# A nanobody against a Rhodobacterales DUF1127 protein

The target is a DUF1127 domain-containing protein from Rhodobacterales.

Target sequence: MAYAVNNTSSVSILDRASAFITRQREAYVLHSLYVQTMNELKSLSTRELNDLGLSRSSLHDTAYTAVYG

Starting nanobody, numbered sequentially along the chain: DVQLVESGGGSVQAGGSLRLSCAASGKFYLINLVGWFRQAPGKEREGVAAGRFKLGKTYYADSVKGRFTVSLDNAENTVYLQMNSLKPEDTALYYCAATPTISARPFSPESYDYWGQGTQVTVSS

Computed backbone of the complex, before any changes:
């Protein structure tokens, strides 16, 4: 196992693993923000939603755009 | 987590224009509402304009509608207040404020978590 790995290969593997972990962490953070945004929007009264110019039928699109847009 | 610095204030003749800047640093991506407030001597702080830019919504006090425009430069994390057709009544210390709360009321100062130190606007007749 250890005898075929050179320094360039080891660094490349670590770089790819680090990039993968970074992407997974970023995706987790964005999803958490989306869930939090959805929960905030769901908790609003109909009047509060109307004041924002929103409807309950569009909350998923609204939360998605707010976080991922 | 977010720091706000206003700039662009100054003195101008009535009918003139100024553009205020609110430069944000830190975790600006968490912010869902940015508002501009003003306070003249002896008066209460009042909301002037606000933007829920992620939702594409902007809000203006009746006294400034058609004259003031709020906008965002995402690349610079900077919110602008363009003030046109200025009147002596617009003389005040202008503040920007921000909150992550998506349902925050645009013109309620108590709804905002982060505040700048203000920039003075003086409009002479």
């Amino acid at each position: 196992m250890a005898y075929a790995v050179n320094n360039t290969s080891s660094v490349s593997i670590l770089d790819r693993a680090s990039a993968f972990i970074t992407r997974q962490r970023e995706a987790y953070v964005l999803h958490s923000l989306y869930v939090q945004t959805m929960n905030e929007l769901k908790s609003l009264s109909t009047r509060e939603l109307n004041d924002l110019g929103l409807s309950r039928s569009s909350l998923h699109d609204t939360a998605y755009t707010a976080v991922y847009g | 987590d977010v720091q706000l610095v206003e700039s662009g204030g100054g003195s101008v003749q009535a009918g003139g224009s100024l553009r205020l800047s609110c430069a944000a640093s830190g975790k600006f991506y968490l912010i869902n509402l940015v508002g501009w407030f003003r306070q003249a001597p002896g008066k209460e702080r009042e909301g002037v304009a606000a933007g829920r830019f992620k939702l594409g919504k902007t809000y203006y006090a009746d006294s400034v509608k058609g004259r003031f425009t709020v906008s965002l430069d995402n690349a610079e994390n900077t919110v602008y207040l363009q003030m046109n057709s200025l009147k002596p009544e617009d003389t005040a210390l202008y503040y920007c404020a921000a909150t992550p709360t998506i349902s925050a009321r645009p013109f309620s100062p108590e709804s905002y978590d982060y505040w700048g130190q203000g920039t003075q606007v003086t409009v002479s007749s």

All structures and binding effects described here are computed estimates that have not been tested by experiment.

## The CDR2 and CDR3 loops

In step 1, the binder is altered by R52N+Y59T, and its predicted grip on the target is loosened. These CDR2 replacements exchange a long, charged side chain and an aromatic ring for smaller polar groups. Neither the starting design nor the variant can be placed reliably on the target, so contacts cannot explain the decline. The starting sequence remains the best design so far.

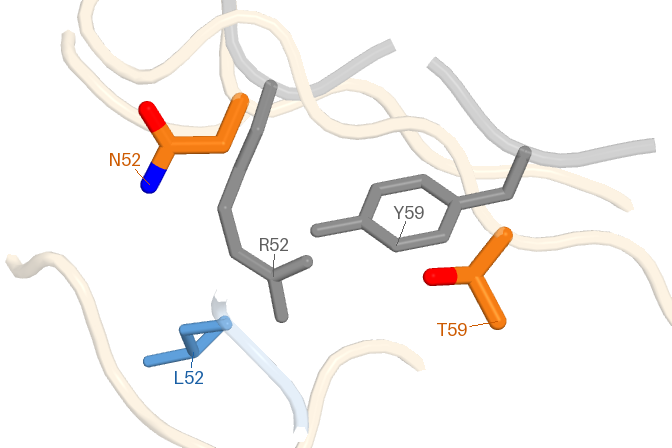
R52N+Y59T near target L52, with old side chains in gray, new ones in orange and target residues in blue. Each close-up shows one of several predicted models, with close polar atoms joined by dashes; the discussion ignores those that don't recur across predictions.

When K54R is introduced into CDR2 in step 2, the modeled complex is weaker. Arginine keeps lysine's positive charge and offers more hydrogen-bond donors, but the binding geometry stays uncertain and the replacement is set aside.

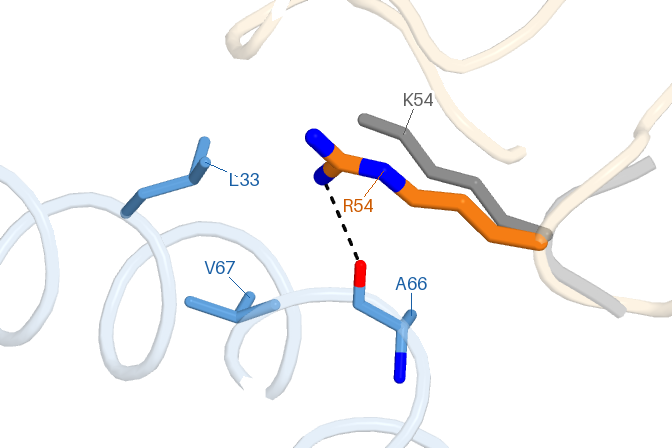
K54R with target L33, A66 and V67.

Step 3, R52T+Y59F, weakens predicted affinity. Binder position 52 loses its charge, while position 59 keeps its ring and loses the hydroxyl. With no dependable model of the complex, the cost cannot be assigned to either change, and both are dropped.

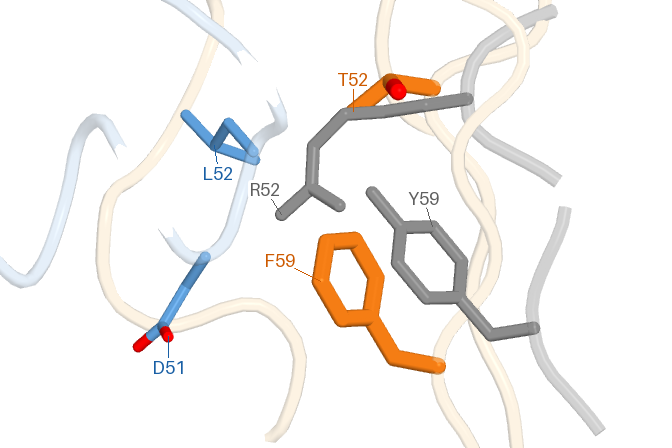
R52T+Y59F with target D51 and L52.

In step 4, the P100D variant's computed grip is about the same as before. Swapping a rigid proline in CDR3 for an acidic residue leaves the placement unresolved, and the starting design stays.

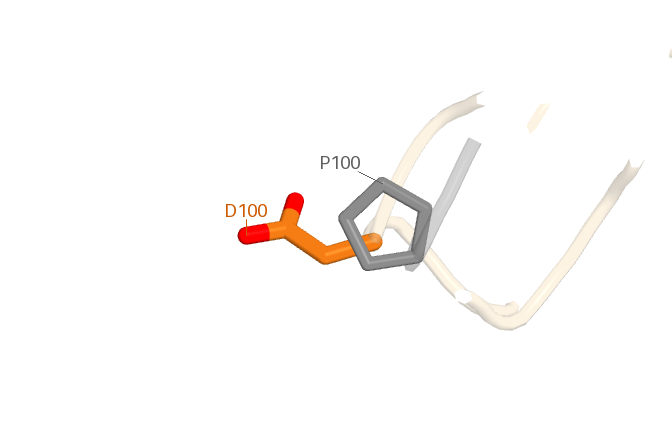
P100D, with no target residue close enough to be drawn.

K54Y, in step 5, leaves the nanobody a weaker binder by prediction. An aromatic ring takes the place of a flexible, charged chain in CDR2, without producing a credible binding mode. The lysine is retained.

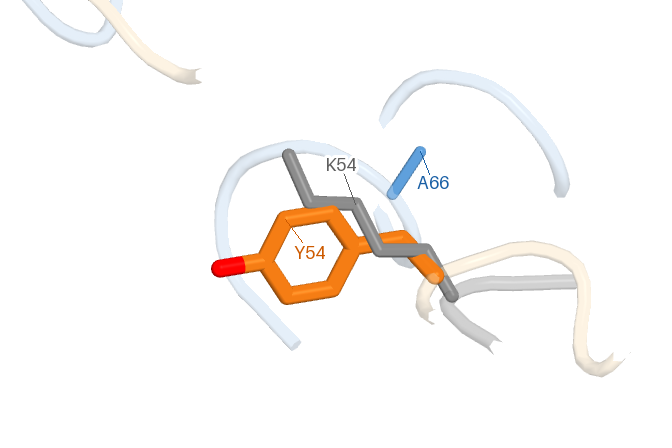
K54Y with target A66.

Step 6 alters the binder by S103P, which loosens its expected hold. Proline restricts the CDR3 backbone and removes an amide hydrogen, though the model is too uncertain to show whether either matters. The replacement is discarded.

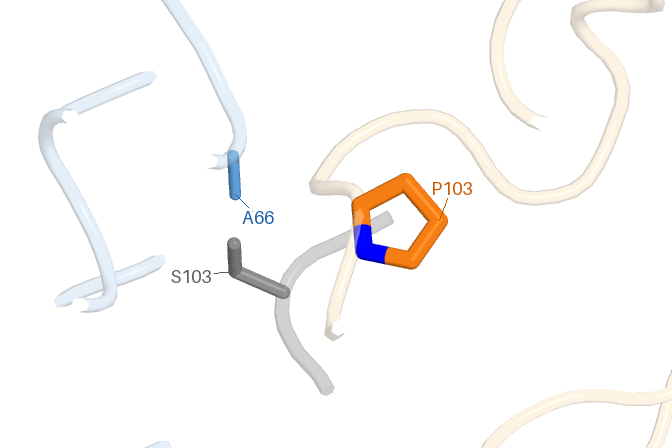
S103P with target A66, the old binder laid onto the new pose.

With S103M introduced in step 7, the predicted complex is weaker. Methionine offers a longer, hydrophobic side chain at the same CDR3 position, but no trustworthy interface emerges, and serine stays.

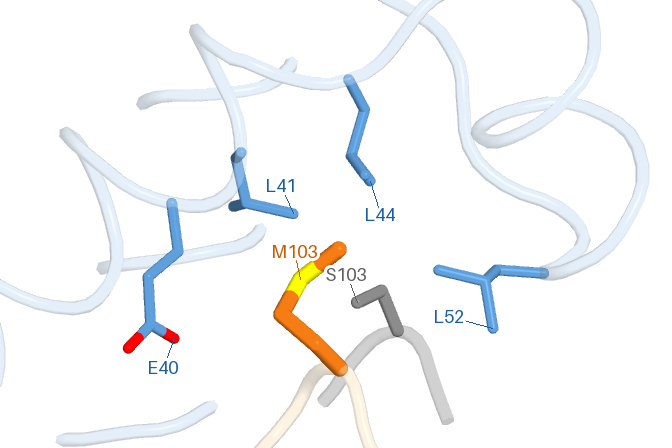
S103M with target E40, L41, L44 and L52.

Step 8, R52E+S103A, lowers modeled affinity. It reverses a charge in CDR2 and removes a hydroxyl in CDR3. Again there are no reliable contacts to interpret, and the starting sequence is still the best design so far.

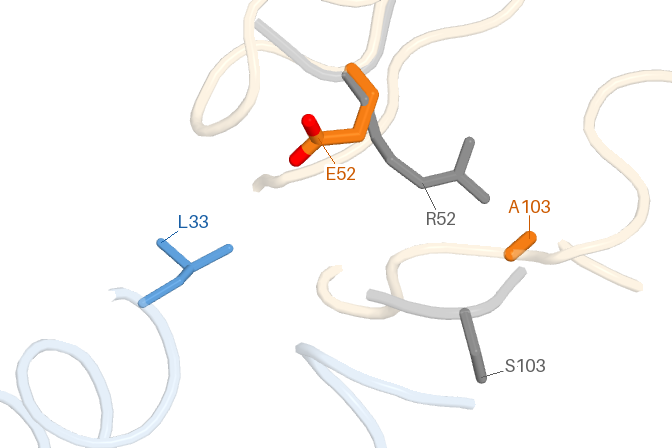
R52E+S103A with target L33, the old binder laid onto the new pose.

In step 9, the K54R+P100Y variant's predicted grip is far tighter than before, and the nanobody now takes up a defined position. Its R54 hydrogen-bonds to the backbone of target A66 and V67 and rests against A66 and G69. In CDR3, Y100 lies against target L33.

The chemistry is plausible: backbone carbonyls at the end of a helix are good partners for arginine, and an aromatic ring can cover an exposed leucine. Since K54R alone was unfavorable, the gain appears to need Y100, although tyrosine is not tried by itself. Both replacements are carried forward.

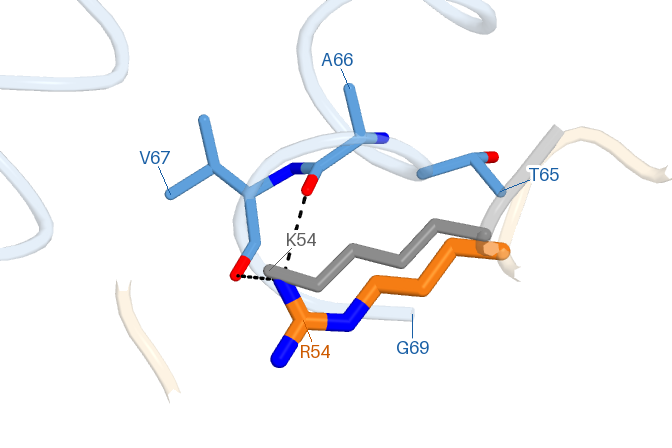
K54R with target T65, A66, V67 and G69, the old binder laid onto the new pose.

R54K+T99S, in step 10, leaves a much weaker predicted binder. K54 still touches target A66 and bonds to its backbone, but no longer reaches V67 or G69. Position 99 in CDR3 has no consistent target contact as either threonine or serine.

The losses spread across the interface: binder L55 leaves target A66, Y100 leaves target L33, and the backbone of I102 loses its hydrogen bond to target E40. T99 might help shape CDR3, but this paired change cannot separate that effect from the loss of arginine. Neither replacement is kept.

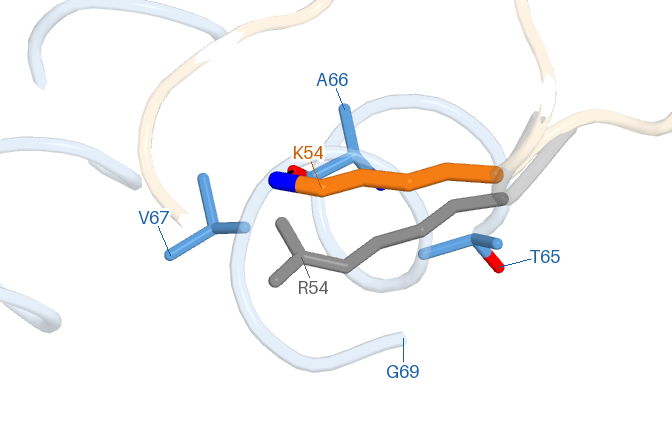
R54K with target T65, A66, V67 and G69.

## CDR1 and the target's helical surface

In step 11, the binder is altered by L30I, and its computed grip is tightened. The original CDR1 leucine sits against target V29 and L33, whereas isoleucine only grazes them, so direct contact does not explain the gain. Branching closer to the backbone may favor a useful loop shape. I30 joins the best design so far.

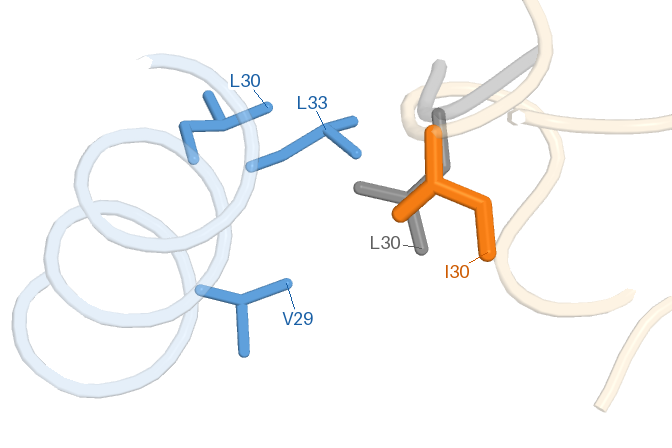
Binder L30I with target V29, L30 and L33.

When I30L+Y100T is introduced in step 12, the predicted complex is far weaker. Binder position 30 only skims target V29 and L33 with either side chain, while the small T100 gives up most of tyrosine's contact with L33. Elsewhere, binder Y29 loses target E26, and R54 loses both its bond to the V67 backbone and its contact with G69. A new contact between binder R52 and target L52 does not compensate.

Losing the ring is a plausible cause, but the variant also undoes the preceding gain, so the cost may be shared. I30 and Y100 stay.

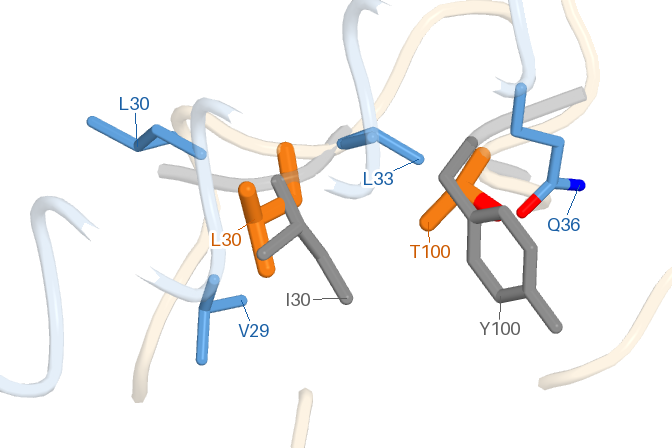
Binder I30L+Y100T with target V29, L30, L33 and Q36.

Step 13, N32L, improves predicted affinity. The CDR1 asparagine makes only glancing contact with target A66, while leucine settles against both A66 and V67. These small hydrophobic side chains offer nothing for an amide to bond with, so a nonpolar partner probably suits them better. The design advances even though the backbone of binder S103 loses a hydrogen bond to target E40, and L32 is carried forward.

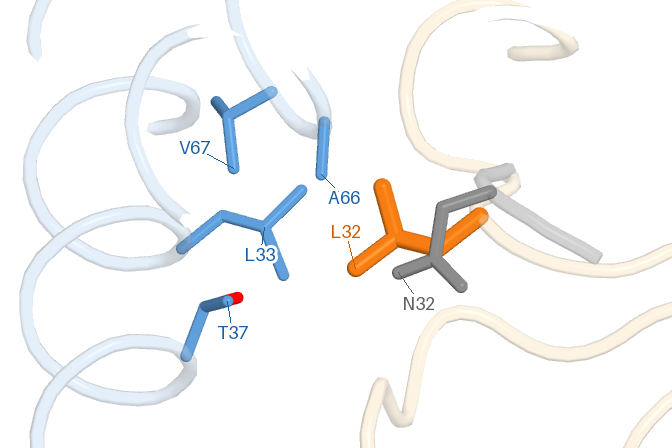
N32L with target L33, T37, A66 and V67.

In step 14, the Y29N variant's modeled hold is far looser than before. The CDR1 tyrosine spans target E26, V29 and L30, but asparagine merely brushes L30. A short, polar side chain seems unable to cover this largely hydrophobic stretch of helix. Y29 is retained.

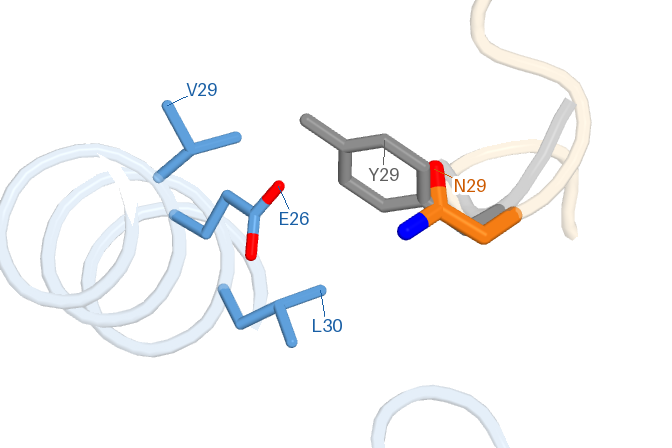
Binder Y29N with target E26, V29 and L30.

## Contacts along the helices and at the target's C-terminus

R54K, tried alone in step 15, leaves an about equally good binder by prediction. Arginine bonds to the backbone of target A66 and V67 and touches both residues as well as G69. Lysine keeps the V67 bond and still lies against A66 and G69.

Either long, positive side chain apparently serves here. This points toward T99S, or the combination, as the problem in step 10, although CDR1 has changed since then. With no clear gain, R54 stays.

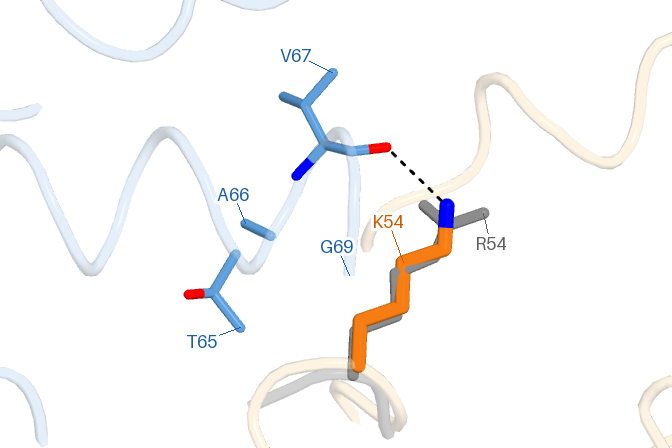
R54K with target T65, A66, V67 and G69.

Step 16 alters the binder by I102A, and its expected grip stays much as it was. The CDR3 isoleucine nestles against target T37, E40 and L41, and its backbone hydrogen-bonds to E40. Alanine gives up the packing against E40 but preserves the rest, while binder S103 regains its backbone bond to E40. That bond may offset the smaller side chain, or bulk may simply matter little here. The best design so far keeps I102.

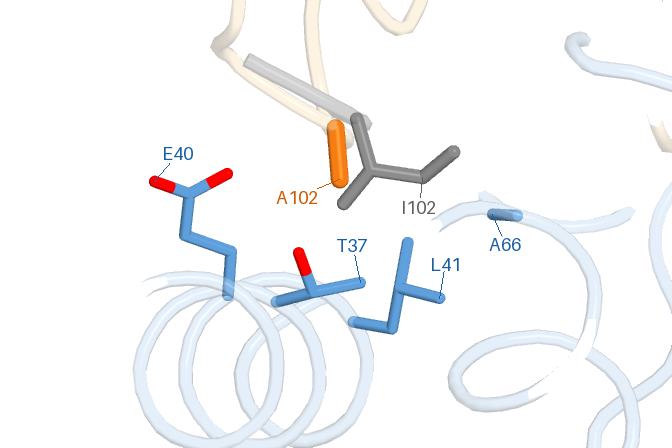
I102A with target T37, E40, L41 and A66.

When I102K is introduced in step 17, the computed complex is far weaker. Lysine might seem a natural partner for target E40, yet the nanobody can no longer be positioned with confidence. A likely reason is that the site occupied by isoleucine, beside target T37 and L41, accommodates a long, charged side chain poorly. The replacement is rejected.

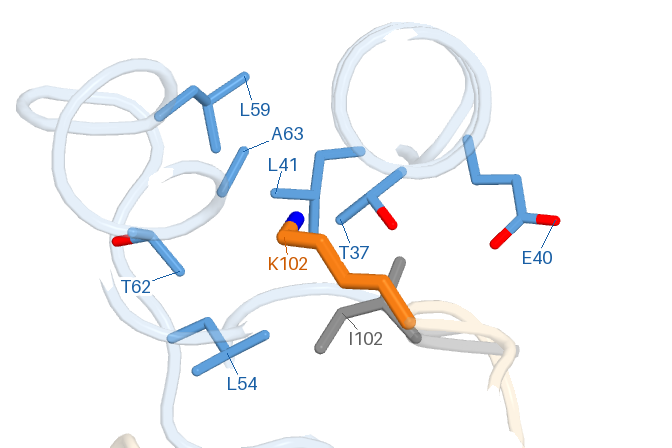
I102K with target T37, E40, L41, L54, L59, T62 and A63, the variant laid onto the earlier design's pose.

Step 18, Y29F, leaves predicted affinity essentially as it is. Phenylalanine keeps the contacts with target E26 and L30, though not with V29. Set beside the asparagine result, this suggests that the ring does the useful work and the hydroxyl is dispensable. Y29 remains in place.

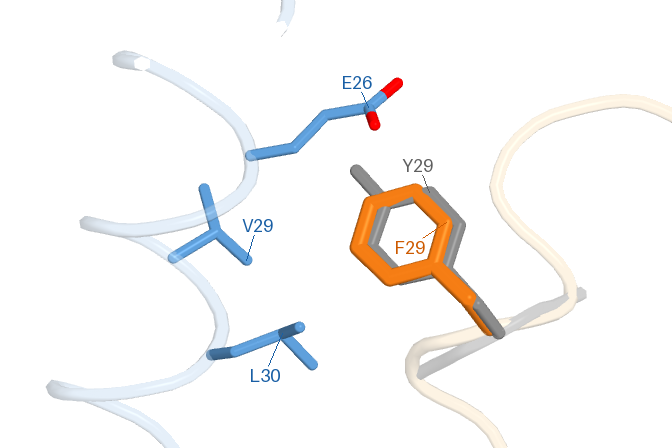
Binder Y29F with target E26, V29 and L30.

In step 19, the L32W+I102L variant's predicted grip is far looser than before, and the nanobody shifts on the target. W32 keeps target A66, loses V67, and reaches T37 and E40, hydrogen-bonding to the latter. L102 retains only target L41, losing T37 and E40 along with the backbone bond.

Binder Y29 trades target L30 for L33, and binder R52 gains target L52, but R54 loses G69 and its bond to V67. The bulky tryptophan may intrude where position 102 normally sits, though neither replacement is tested alone. Both are discarded.

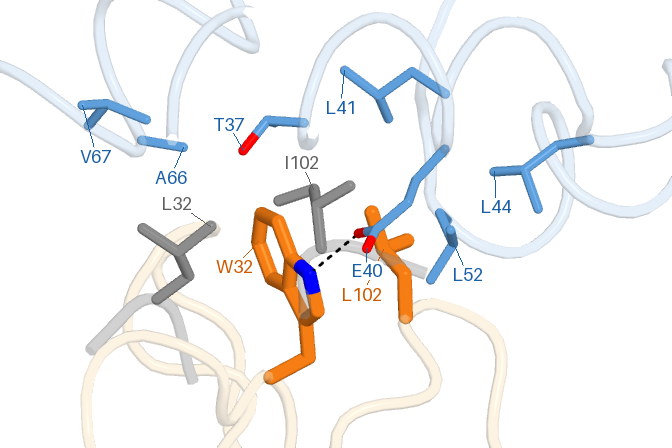
L32W+I102L with target T37, E40, L41, L44, L52, A66 and V67.

## The assembled interface

The best design overall comes from step 13 and carries L30I+N32L+K54R+P100Y. It is predicted to bind far better than the starting nanobody, with moderate confidence in the modeled interface.

Final sequence: DVQLVESGGGSVQAGGSLRLSCAASGKFYIILLVGWFRQAPGKEREGVAAGRFRLGKTYYADSVKGRFTVSLDNAENTVYLQMNSLKPEDTALYYCAATYTISARPFSPESYDYWGQGTQVTVSS

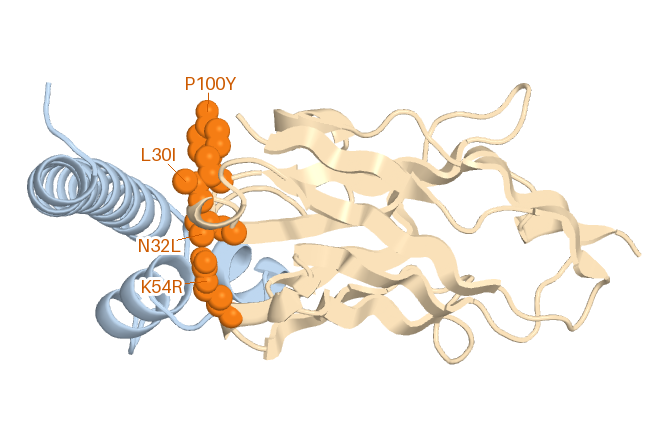
The final complex, with the target in pale blue, the binder in pale orange and side chains that differ from the start as orange spheres.

The predictions favor nonpolar coverage of the target's helices, supported by hydrogen bonds involving the backbone. Binder position 29 calls for an aromatic ring, tyrosine or phenylalanine, over target E26 and L30. Isoleucine is preferred to leucine at binder position 30, despite its light contact. Leucine at 32 suits target A66 and V67, and tyrosine at 100 covers target L33. Position 102 accepts isoleucine or alanine beside target T37 and L41, with its backbone bonded to E40.

At the target's C-terminal end, the models favor a long, positive side chain at binder position 54, arginine or lysine, that can reach the backbone around A66 and V67. The remaining contacts are less explored: binder L55 lies against target T62, T65 and A66, binder K57 and Y59 bond to the backbone of target G53 and L52 respectively, and binder S103 touches target L44.

The predictions argue against a small polar residue at binder position 29 and against lysine at 102. Tryptophan at 32, serine at 99, threonine at 100 and leucine at 102 also warrant caution, although each appears only within an unfavorable pair. A new contact seems worth little if it comes at the cost of the arrangement that lets all three binder loops meet the target together.